The target is phosphopantetheine adenylyltransferase from Euryarchaeota, an enzyme of coenzyme A biosynthesis. Its site combines helices, strands and several loops, with both basic and hydrophobic side chains.

The target sequence, possibly one domain of the protein: MTRKYKKIAFSGSFAPLHKGHELVIRKAITLSESLVIGLTSDEYLRRKGVFMPYNKRKEELEKLFSKLNFDKYEIVEINGPFDEKAMDKDIEAIILTEENLDKGKKLNEIRESRGIKPLDLVVIPLVLAEDGEKISSTRIRRGEIDRNGRIIKNKVRN

The starting design, a 65-residue minibinder: QYELTKEEIEALMSYAGEEAFKIAEDYLENGGKLTKEQEKKIKEKMPEALEEFRKYPNKDDDDFF

In silico complex, binder last:
Amino acid sequence: MTRKYKKIAFSGSFAPLHKGHELVIRKAITLSESLVIGLTSDEYLRRKGVFMPYNKRKEELEKLFSKLNFDKYEIVEINGPFDEKAMDKDIEAIILTEENLDKGKKLNEIRESRGIKPLDLVVIPLVLAEDGEKISSTRIRRGEIDRNGRIIKNKVRN
Amino acid sequence: QYELTKEEIEALMSYAGEEAFKIAEDYLENGGKLTKEQEKKIKEKMPEALEEFRKYPNKDDDDFF
């Protein structure tokens, strides 16, 4: 089977990894022969007020790829959405959600300013939780939903 | 019976490392119950986790770029 791309990028913090991330990765596997996962450094996460160790987040991603029986990936450490690793000329596309389209456009402005071919911006819909709001790692860390987007039913006291 | 606040949950899941994260996750999934061992581990990590959380409260993040 011939894939549309040889290499597609998908980047984030994955703090924690959740069903929304999994569904995006499943889509990316159908589109590309290989994936580059940009995984944010501990320093980047700490500036956002989160400390979840890089190695643990990487391990969770590796477990997911093993579950998907897909081995044509690499995980690279990045310090943000415009990291120099996003300037790799071999990357042909980046997979994004609707919320992040502006970042993809900004990344392409930077690539073009350096004479690098712009990426195809592959935009997918947000993956929704049980309550119709997006699944996000922040909501999981706040105890609002679980990693599958199910509402946490037990009341947490203030 | 030991109960965790929203602040404590968020602090544990953000600042206290893998073991504390898993304990907080289990607490939320299992109806708000901790074993004696889990409670001890949470109490050990809570002061530092709350201190860090109060310095650097969680911001909404982008899940992907």
């Amino acid at each position: 089977m011939t894939r549309k791309y040889k290499k597609i990028a998908f980047s984030g913090s994955f703090a924690p990894l959740h069903k929304g991330h999994e569904l995006v990765i499943r889509k990316a596997i159908t589109l590309s022969e290989s994936l580059v996962i940009g995984l944010t450094s501990d320093e980047y996460l700490r500036r956002k007020g989160v400390f979840m160790p890089y190695n643990k987040r990487k391990e969770e991603l590796e477990k997911l790829f093993s579950k998907l029986n897909f081995d044509k990936y690499e995980i690279v450490e990045i310090n943000g959405p415009f990291d120099e690793k996003a300037m790799d000329k071999d990357i042909e596309a980046i997979i994004l959600t609707e919320e992040n389209l502006d970042k993809g456009k900004k990344l392409n402005e930077i690539r073009e300013s350096r004479g690098i071919k712009p990426l195809d911006l592959v935009v997918i819909p947000l993956v929704l939780a049980e309550d119709g709001e997006k699944i996000s790692s922040t909501r999981i860390r706040r105890g609002e939903i679980d990693r599958n987007g199910r509402i946490i039913k037990n009341k947490v006291r203030n | 019976q030991y109960e965790l606040t929203k602040e404590e949950i968020e602090a544990l899941m953000s600042y206290a490392g893998e073991e504390a994260f898993k304990i907080a996750e289990d607490y939320l999934e299992n109806g708000g119950k901790l074993t004696k061992e889990q409670e001890k581990k949470i109490k050990e990590k809570m002061p530092e986790a709350l201190e860090e959380f109060r310095k650097y409260p969680n911001k909404d993040d982008d899940d992907f770029f």

All structures and binding effects here are computed, not measured. Mutations are always in the binder, and each variant is built on and compared with the reference, the best design so far. The first reference is the starting design, which the model cannot place reliably on the target.

## Variant 1: two aromatics

What does I9→Y + Y15→F do in helix 1, where neither original residue has a known contact?

The pair is predicted to be neutral and is not kept. One position gains a phenol ring and the other loses a hydroxyl, but the binder's placement stays uncertain.

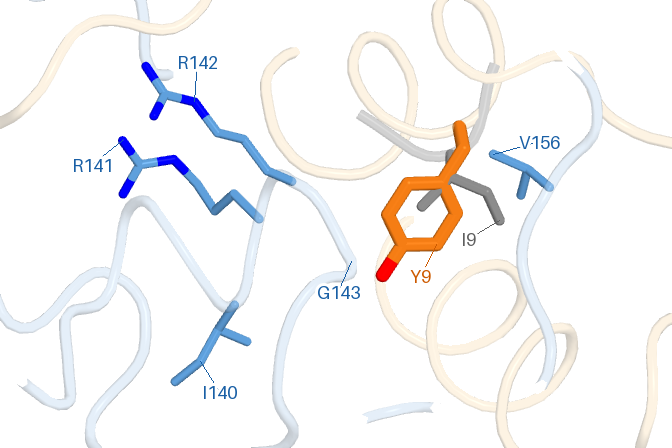
I9→Y near target I140, R141 and R142, with the old side chain gray, the new one orange and target residues blue. Each close-up shows one of several predicted models, with close polar atoms joined by dashes; the text follows the consensus of the predictions, so the two can differ.

## Variant 2: positions 10 and 14

How does E10→F + S14→T fare, replacing two helix 1 residues without established partners?

Predicted binding hardly moves, and the reference stays. Trading an acid for a ring and adding a methyl group yields no dependable binding mode.

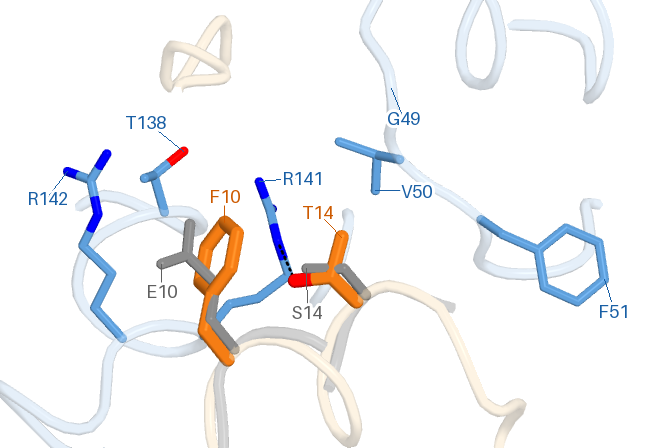
E10→F and S14→T with target V50, F51, R141 and R142.

## Variant 3: helix and loop

What if S14→T + N58→Y pairs that threonine with a change at an equally unplaced loop residue?

This is predicted to be harmless, but offers no gain and is dropped. T14 does rest against target V50 and forms a backbone hydrogen bond with target F51, while Y58 grazes target K48, T138 and R142. Modelled contacts alone evidently need not mean improvement.

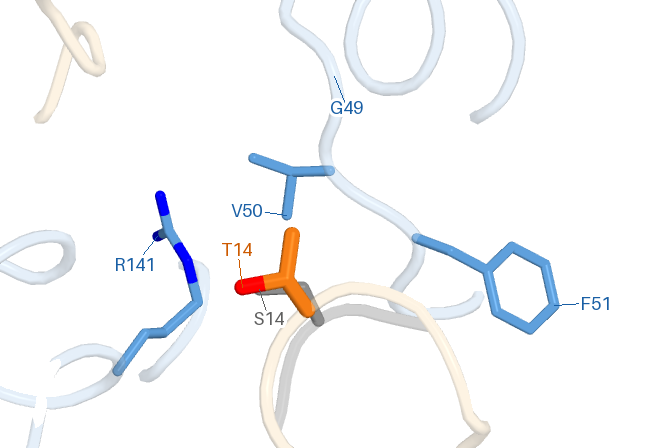
S14→T with target G49, V50, F51 and R141.

## Variant 4: charge and bulk

What follows from M13→R + A24→I, in helices 1 and 2, where the reference has no trustworthy contacts?

The prediction is that it is harmful, so it is discarded. An added arginine might suit a basic site poorly, but with no reliable pose that remains a guess.

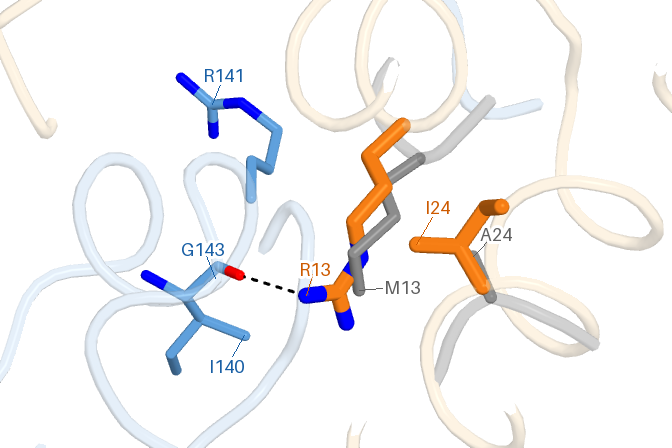
M13→R and A24→I with target I140, R141 and G143.

## Variant 5: along helix 2

Where does E25→H + L28→Y lead, putting rings in place of an acid and a leucine whose partners are unknown?

It too is predicted to be harmful and is set aside. The binder still has no settled position, so contacts cannot explain the decline.

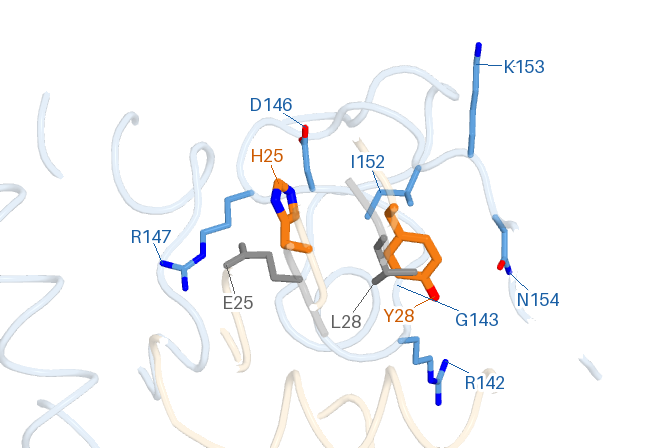
E25→H and L28→Y with target R147, I152 and N154.

## Variant 6: two hydrophobics

How does E10→L + Y15→F compare, again at positions lacking defined contacts?

Predicted binding weakens, and the reference is unchanged. Y15→F also appears in neutral variant 1, so the leucine or the combination may be responsible, though the pose is too uncertain to say.

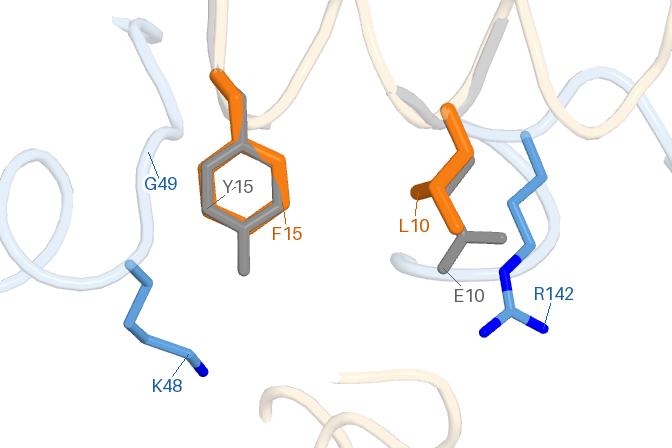
E10→L and Y15→F with target K48, G49 and R142, the old binder laid onto the new pose.

## Variant 7: three acids

What happens when E10→Q + E18→M + D63→R replaces three acidic residues with no assigned partners?

The set is predicted to make little difference and is not kept. Despite the large shift in charge, no convincing pose appears. A neutral result in an unplaced binder says little about these positions.

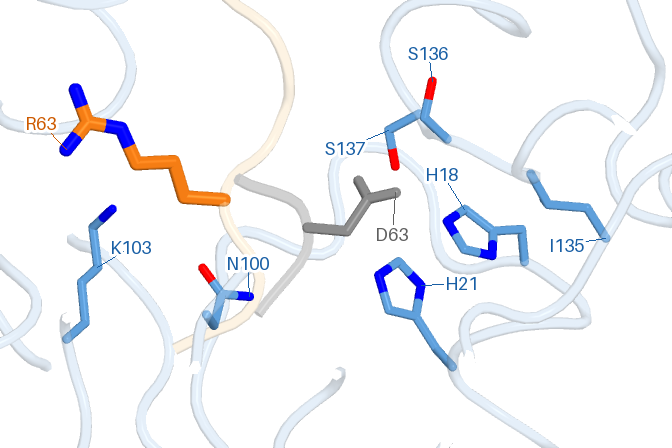
D63→R with target H18, H21, K103 and S137.

## Variant 8: two glutamates

What about E10→F + E29→L, which makes two unplaced glutamates in helices 1 and 2 hydrophobic?

This pair is predicted to be helpful and becomes the reference. The binder now has a defined position, with F10 against target T138, R141 and R142, and L29 against target I152. An aromatic face can lie along arginine side chains, and leucine is a natural partner for isoleucine. E10→F brought no gain in variant 2, so L29 may be needed, or T14 may have masked a benefit there.

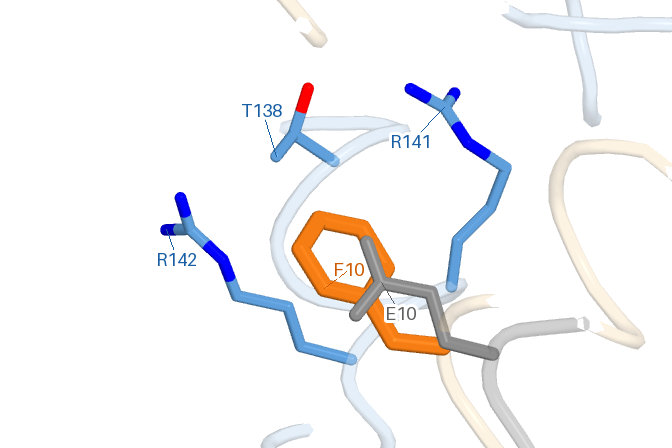
E10→F with target T138, R141 and R142.

## Variant 9: an earlier pair again

What does S14→T + N58→Y do now? Binder S14 shares a backbone hydrogen bond with target F51, binder N58 bonds to the backbone of target G49, and both hydrogen-bond to target R141.

This time the pair is predicted to be harmful, and it is dropped. T14 keeps the serine's bonds and adds contact with target V50 and R141. Y58, however, loses both asparagine bonds and only brushes target R142, while binder F10 leaves target T138. The lost bonds are a plausible cost, one that an unplaced reference could not reveal.

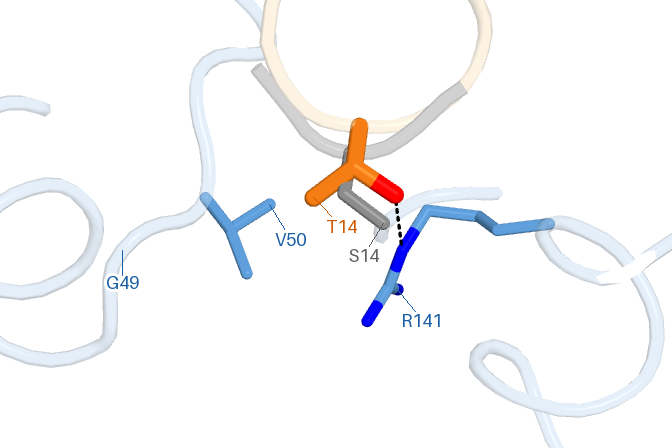
S14→T with target G49, V50 and R141.

## Variant 10: a charge reversal

How does S14→T + K22→E fare, given that S14 bonds to target F51 and R141 while K22 has no lasting contact?

It is predicted to be harmful and is not carried forward. The pose becomes unreliable. Threonine features in both losses against this reference, so its branched side chain may fit less well, but it is never tested alone.

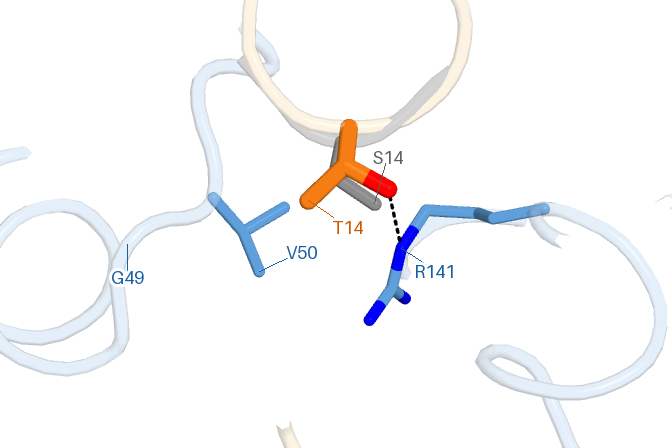
S14→T with target G49, V50 and R141.

## Variant 11: three regions

What comes of F10→Y + L29→F + D62→S? Binder F10 lies against target T138, R141 and R142, and L29 against target I152. Binder D62 touches target S136 and S137 and bonds to the latter's backbone.

The model predicts a very harmful effect, and the reference stands. No dependable pose survives. Three contacting residues change together, so the added hydroxyl, the extra bulk and the missing carboxylate are all possible causes.

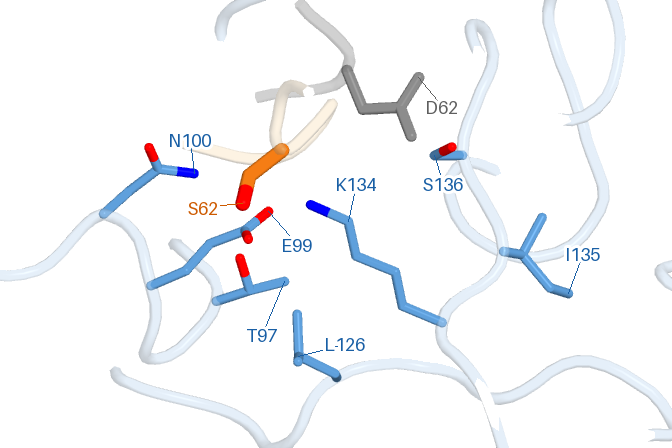
D62→S with target N100, I135 and S136, the variant laid onto the earlier design's pose.

## Variant 12: helices 2 and 3

What is the effect of K22→E + E52→L + F53→K, at three binder positions with no persistent target contact?

The trio is predicted to be very helpful and becomes the new reference. E22 forms a salt bridge with target K56, L52 settles against target F51, and K53 stays off the interface. Nearby, binder Y56 also meets target F51, and binder N58 and K59 bond to the backbone of target K48. In exchange, N58 gives up its earlier bonds and binder F10 loses target T138.

Charge pairing and hydrophobic cover for target F51 probably contribute. No single mutation can take the credit, especially as K22→E was also in variant 10, which lost ground.

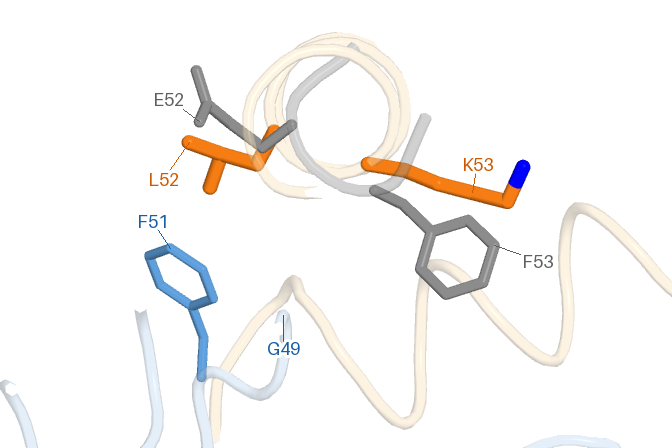
E52→L and F53→K with target G49 and F51.

## Variant 13: helix 2 and a loop

How does F21→D + G32→S turn out, when F21 nestles against target P16 and M52 and G32 has no regular partner?

It is predicted to be very harmful and is discarded. The model can no longer place the binder reliably. A short, charged aspartate is a poor substitute for a ring on this nonpolar patch, which is the likelier cause, although replacing a loop glycine could also strain the fold.

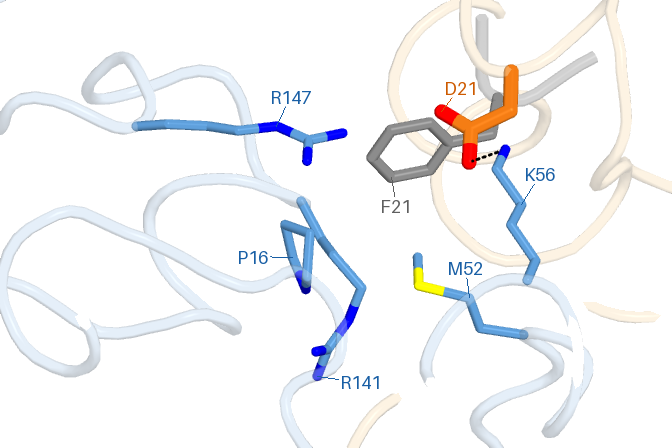
F21→D with target P16, M52 and K56.

## Variant 14: helix 2 and the tail

What does L28→Q + D63→K + F65→N do? Binder L28 touches target G143 and I152, and D63 hydrogen-bonds to target H18, H21 and S137. Binder F65 sits among target S11, G12, T40, Y44, I78 and P81.

The combination is predicted to be harmful, so the reference holds. Q28 keeps target I152 and gains a backbone bond to target N154, but the tail rearranges. K63 moves to target E99 and N100, and N65 touches target F10 and bonds to target S11, F14 and H21. Binder F64 shifts from target F10, H21 and V24 to S11 and G12, and binder E18 ends up near the like-charged target E59. The new polar contacts apparently do not repay the lost aromatic packing and aspartate bonds.

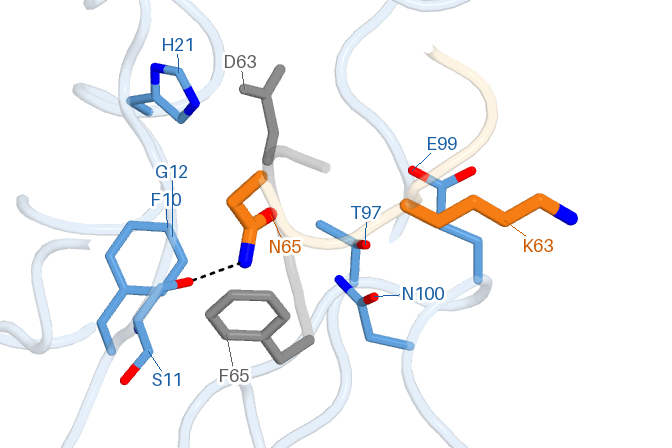
D63→K and F65→N with target F10, S11, H21, E99 and N100, the old binder laid onto the new pose.

## Variant 15: two light contacts

What follows from Y27→T + D61→L, where Y27 only skims target N154 and D61 just reaches target T138 and R141?

Predicted binding falls sharply, and the pair is dropped. T27 has no stable contact, yet L61 meets target S13, L45 and K48, and binder L29 and N58 gain hydrogen bonds. These contacts do not explain the loss. Y27 might support the binder's fold, or D61's charge might suit its basic surroundings.

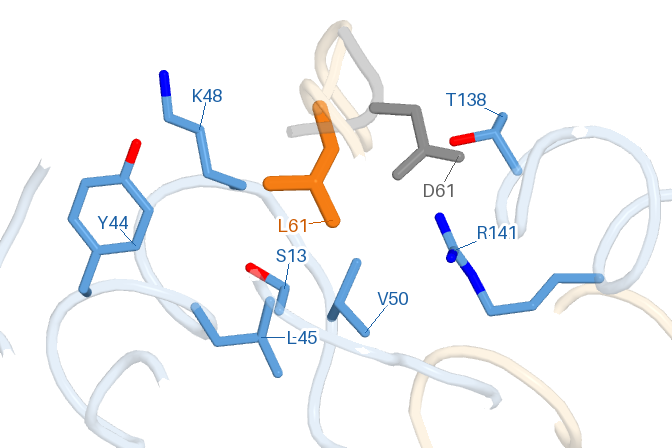
D61→L with target S13, L45, K48 and R141.

## Variant 16: positions 14 and 28

How does S14→N + L28→Y fare, with S14 bonded to target F51 and R141, and L28 against target G143 and I152?

This is predicted to be very harmful and is not kept. The binding mode becomes uncertain. Both replacements are larger, so crowding is plausible, and L28→Y was also part of a decline in variant 5.

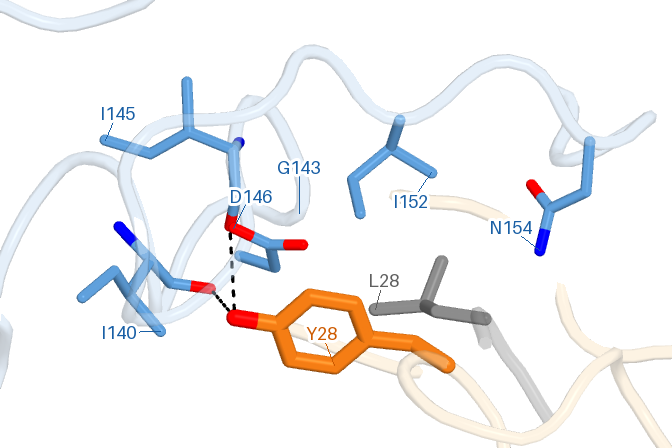
L28→Y with target G143, I152 and N154.

## Variant 17: two rings and an acid

What results from F10→E + F21→Y + D61→E? Binder F10 lies along target R141 and R142, F21 covers target P16 and M52, and D61 lightly touches target T138 and R141.

A very harmful effect is predicted, leaving the reference in place. E10 forms a salt bridge with target R142 but loses R141. Y21 keeps the phenylalanine's partners, E61 grazes target K48 and T138, and binder D63 no longer packs against target H21. A salt bridge may be a poor trade for the ring at position 10, though the other two mutations could share the cost.

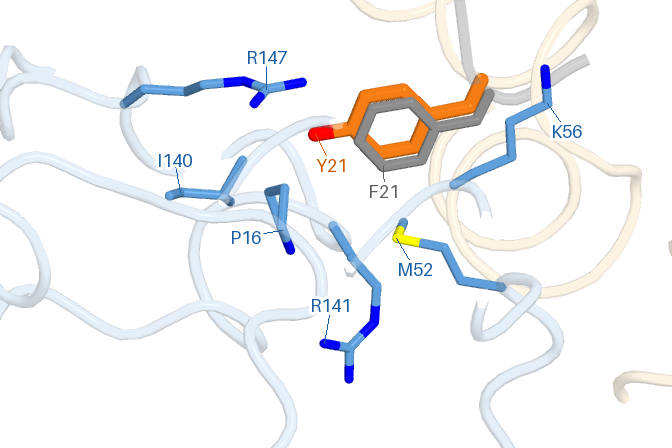
F21→Y with target P16, M52 and K56.

## What the predictions favor

The best design is variant 12, carrying E10→F + K22→E + E29→L + E52→L + F53→K. It has a confidently modelled interface and far better predicted binding than the start.

Its sequence: QYELTKEEIFALMSYAGEEAFEIAEDYLLNGGKLTKEQEKKIKEKMPEALELKRKYPNKDDDDFF

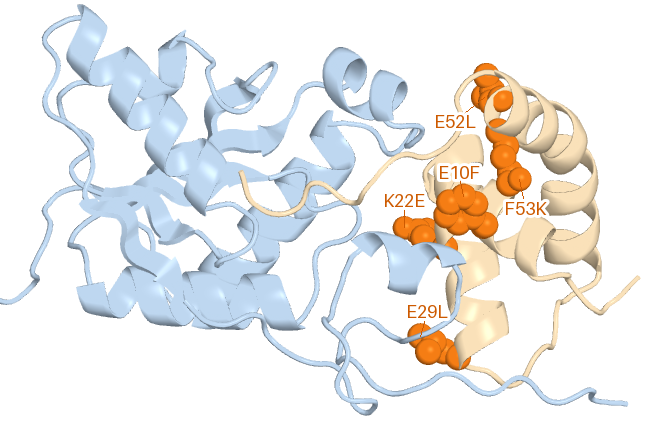
The final complex, with the target pale blue, the binder pale orange and side chains that differ from the start as orange spheres.

Because mutations come in groups, the preferences at single positions are inferences. The predictions favor hydrophobic side chains at several separate patches. Binder F10 and M13 cover the target's I140–R142 stretch, F21 meets target P16 and M52, and L28 meets target I152. Binder Y15, L52 and Y56 gather around target F51. In the tail, binder F64 lies against target F10, H21 and V24, and F65 against target Y44, I78 and P81.

Acids are favored where they have specific partners: binder E22 with target K56, E25 with target R147, D62 with target K103, and D63 with target H18, H21 and S137. A small serine at binder position 14 bonds to target F51 and R141, while binder N58 and K59 hold the backbone of target K48.

The predictions argue against making the contacting phenylalanines polar, enlarging binder S14 or L28, and removing the tail's acids. Even lightly touching residues such as binder Y27 and D61 deserve caution, since extra contacts can accompany weaker predicted binding.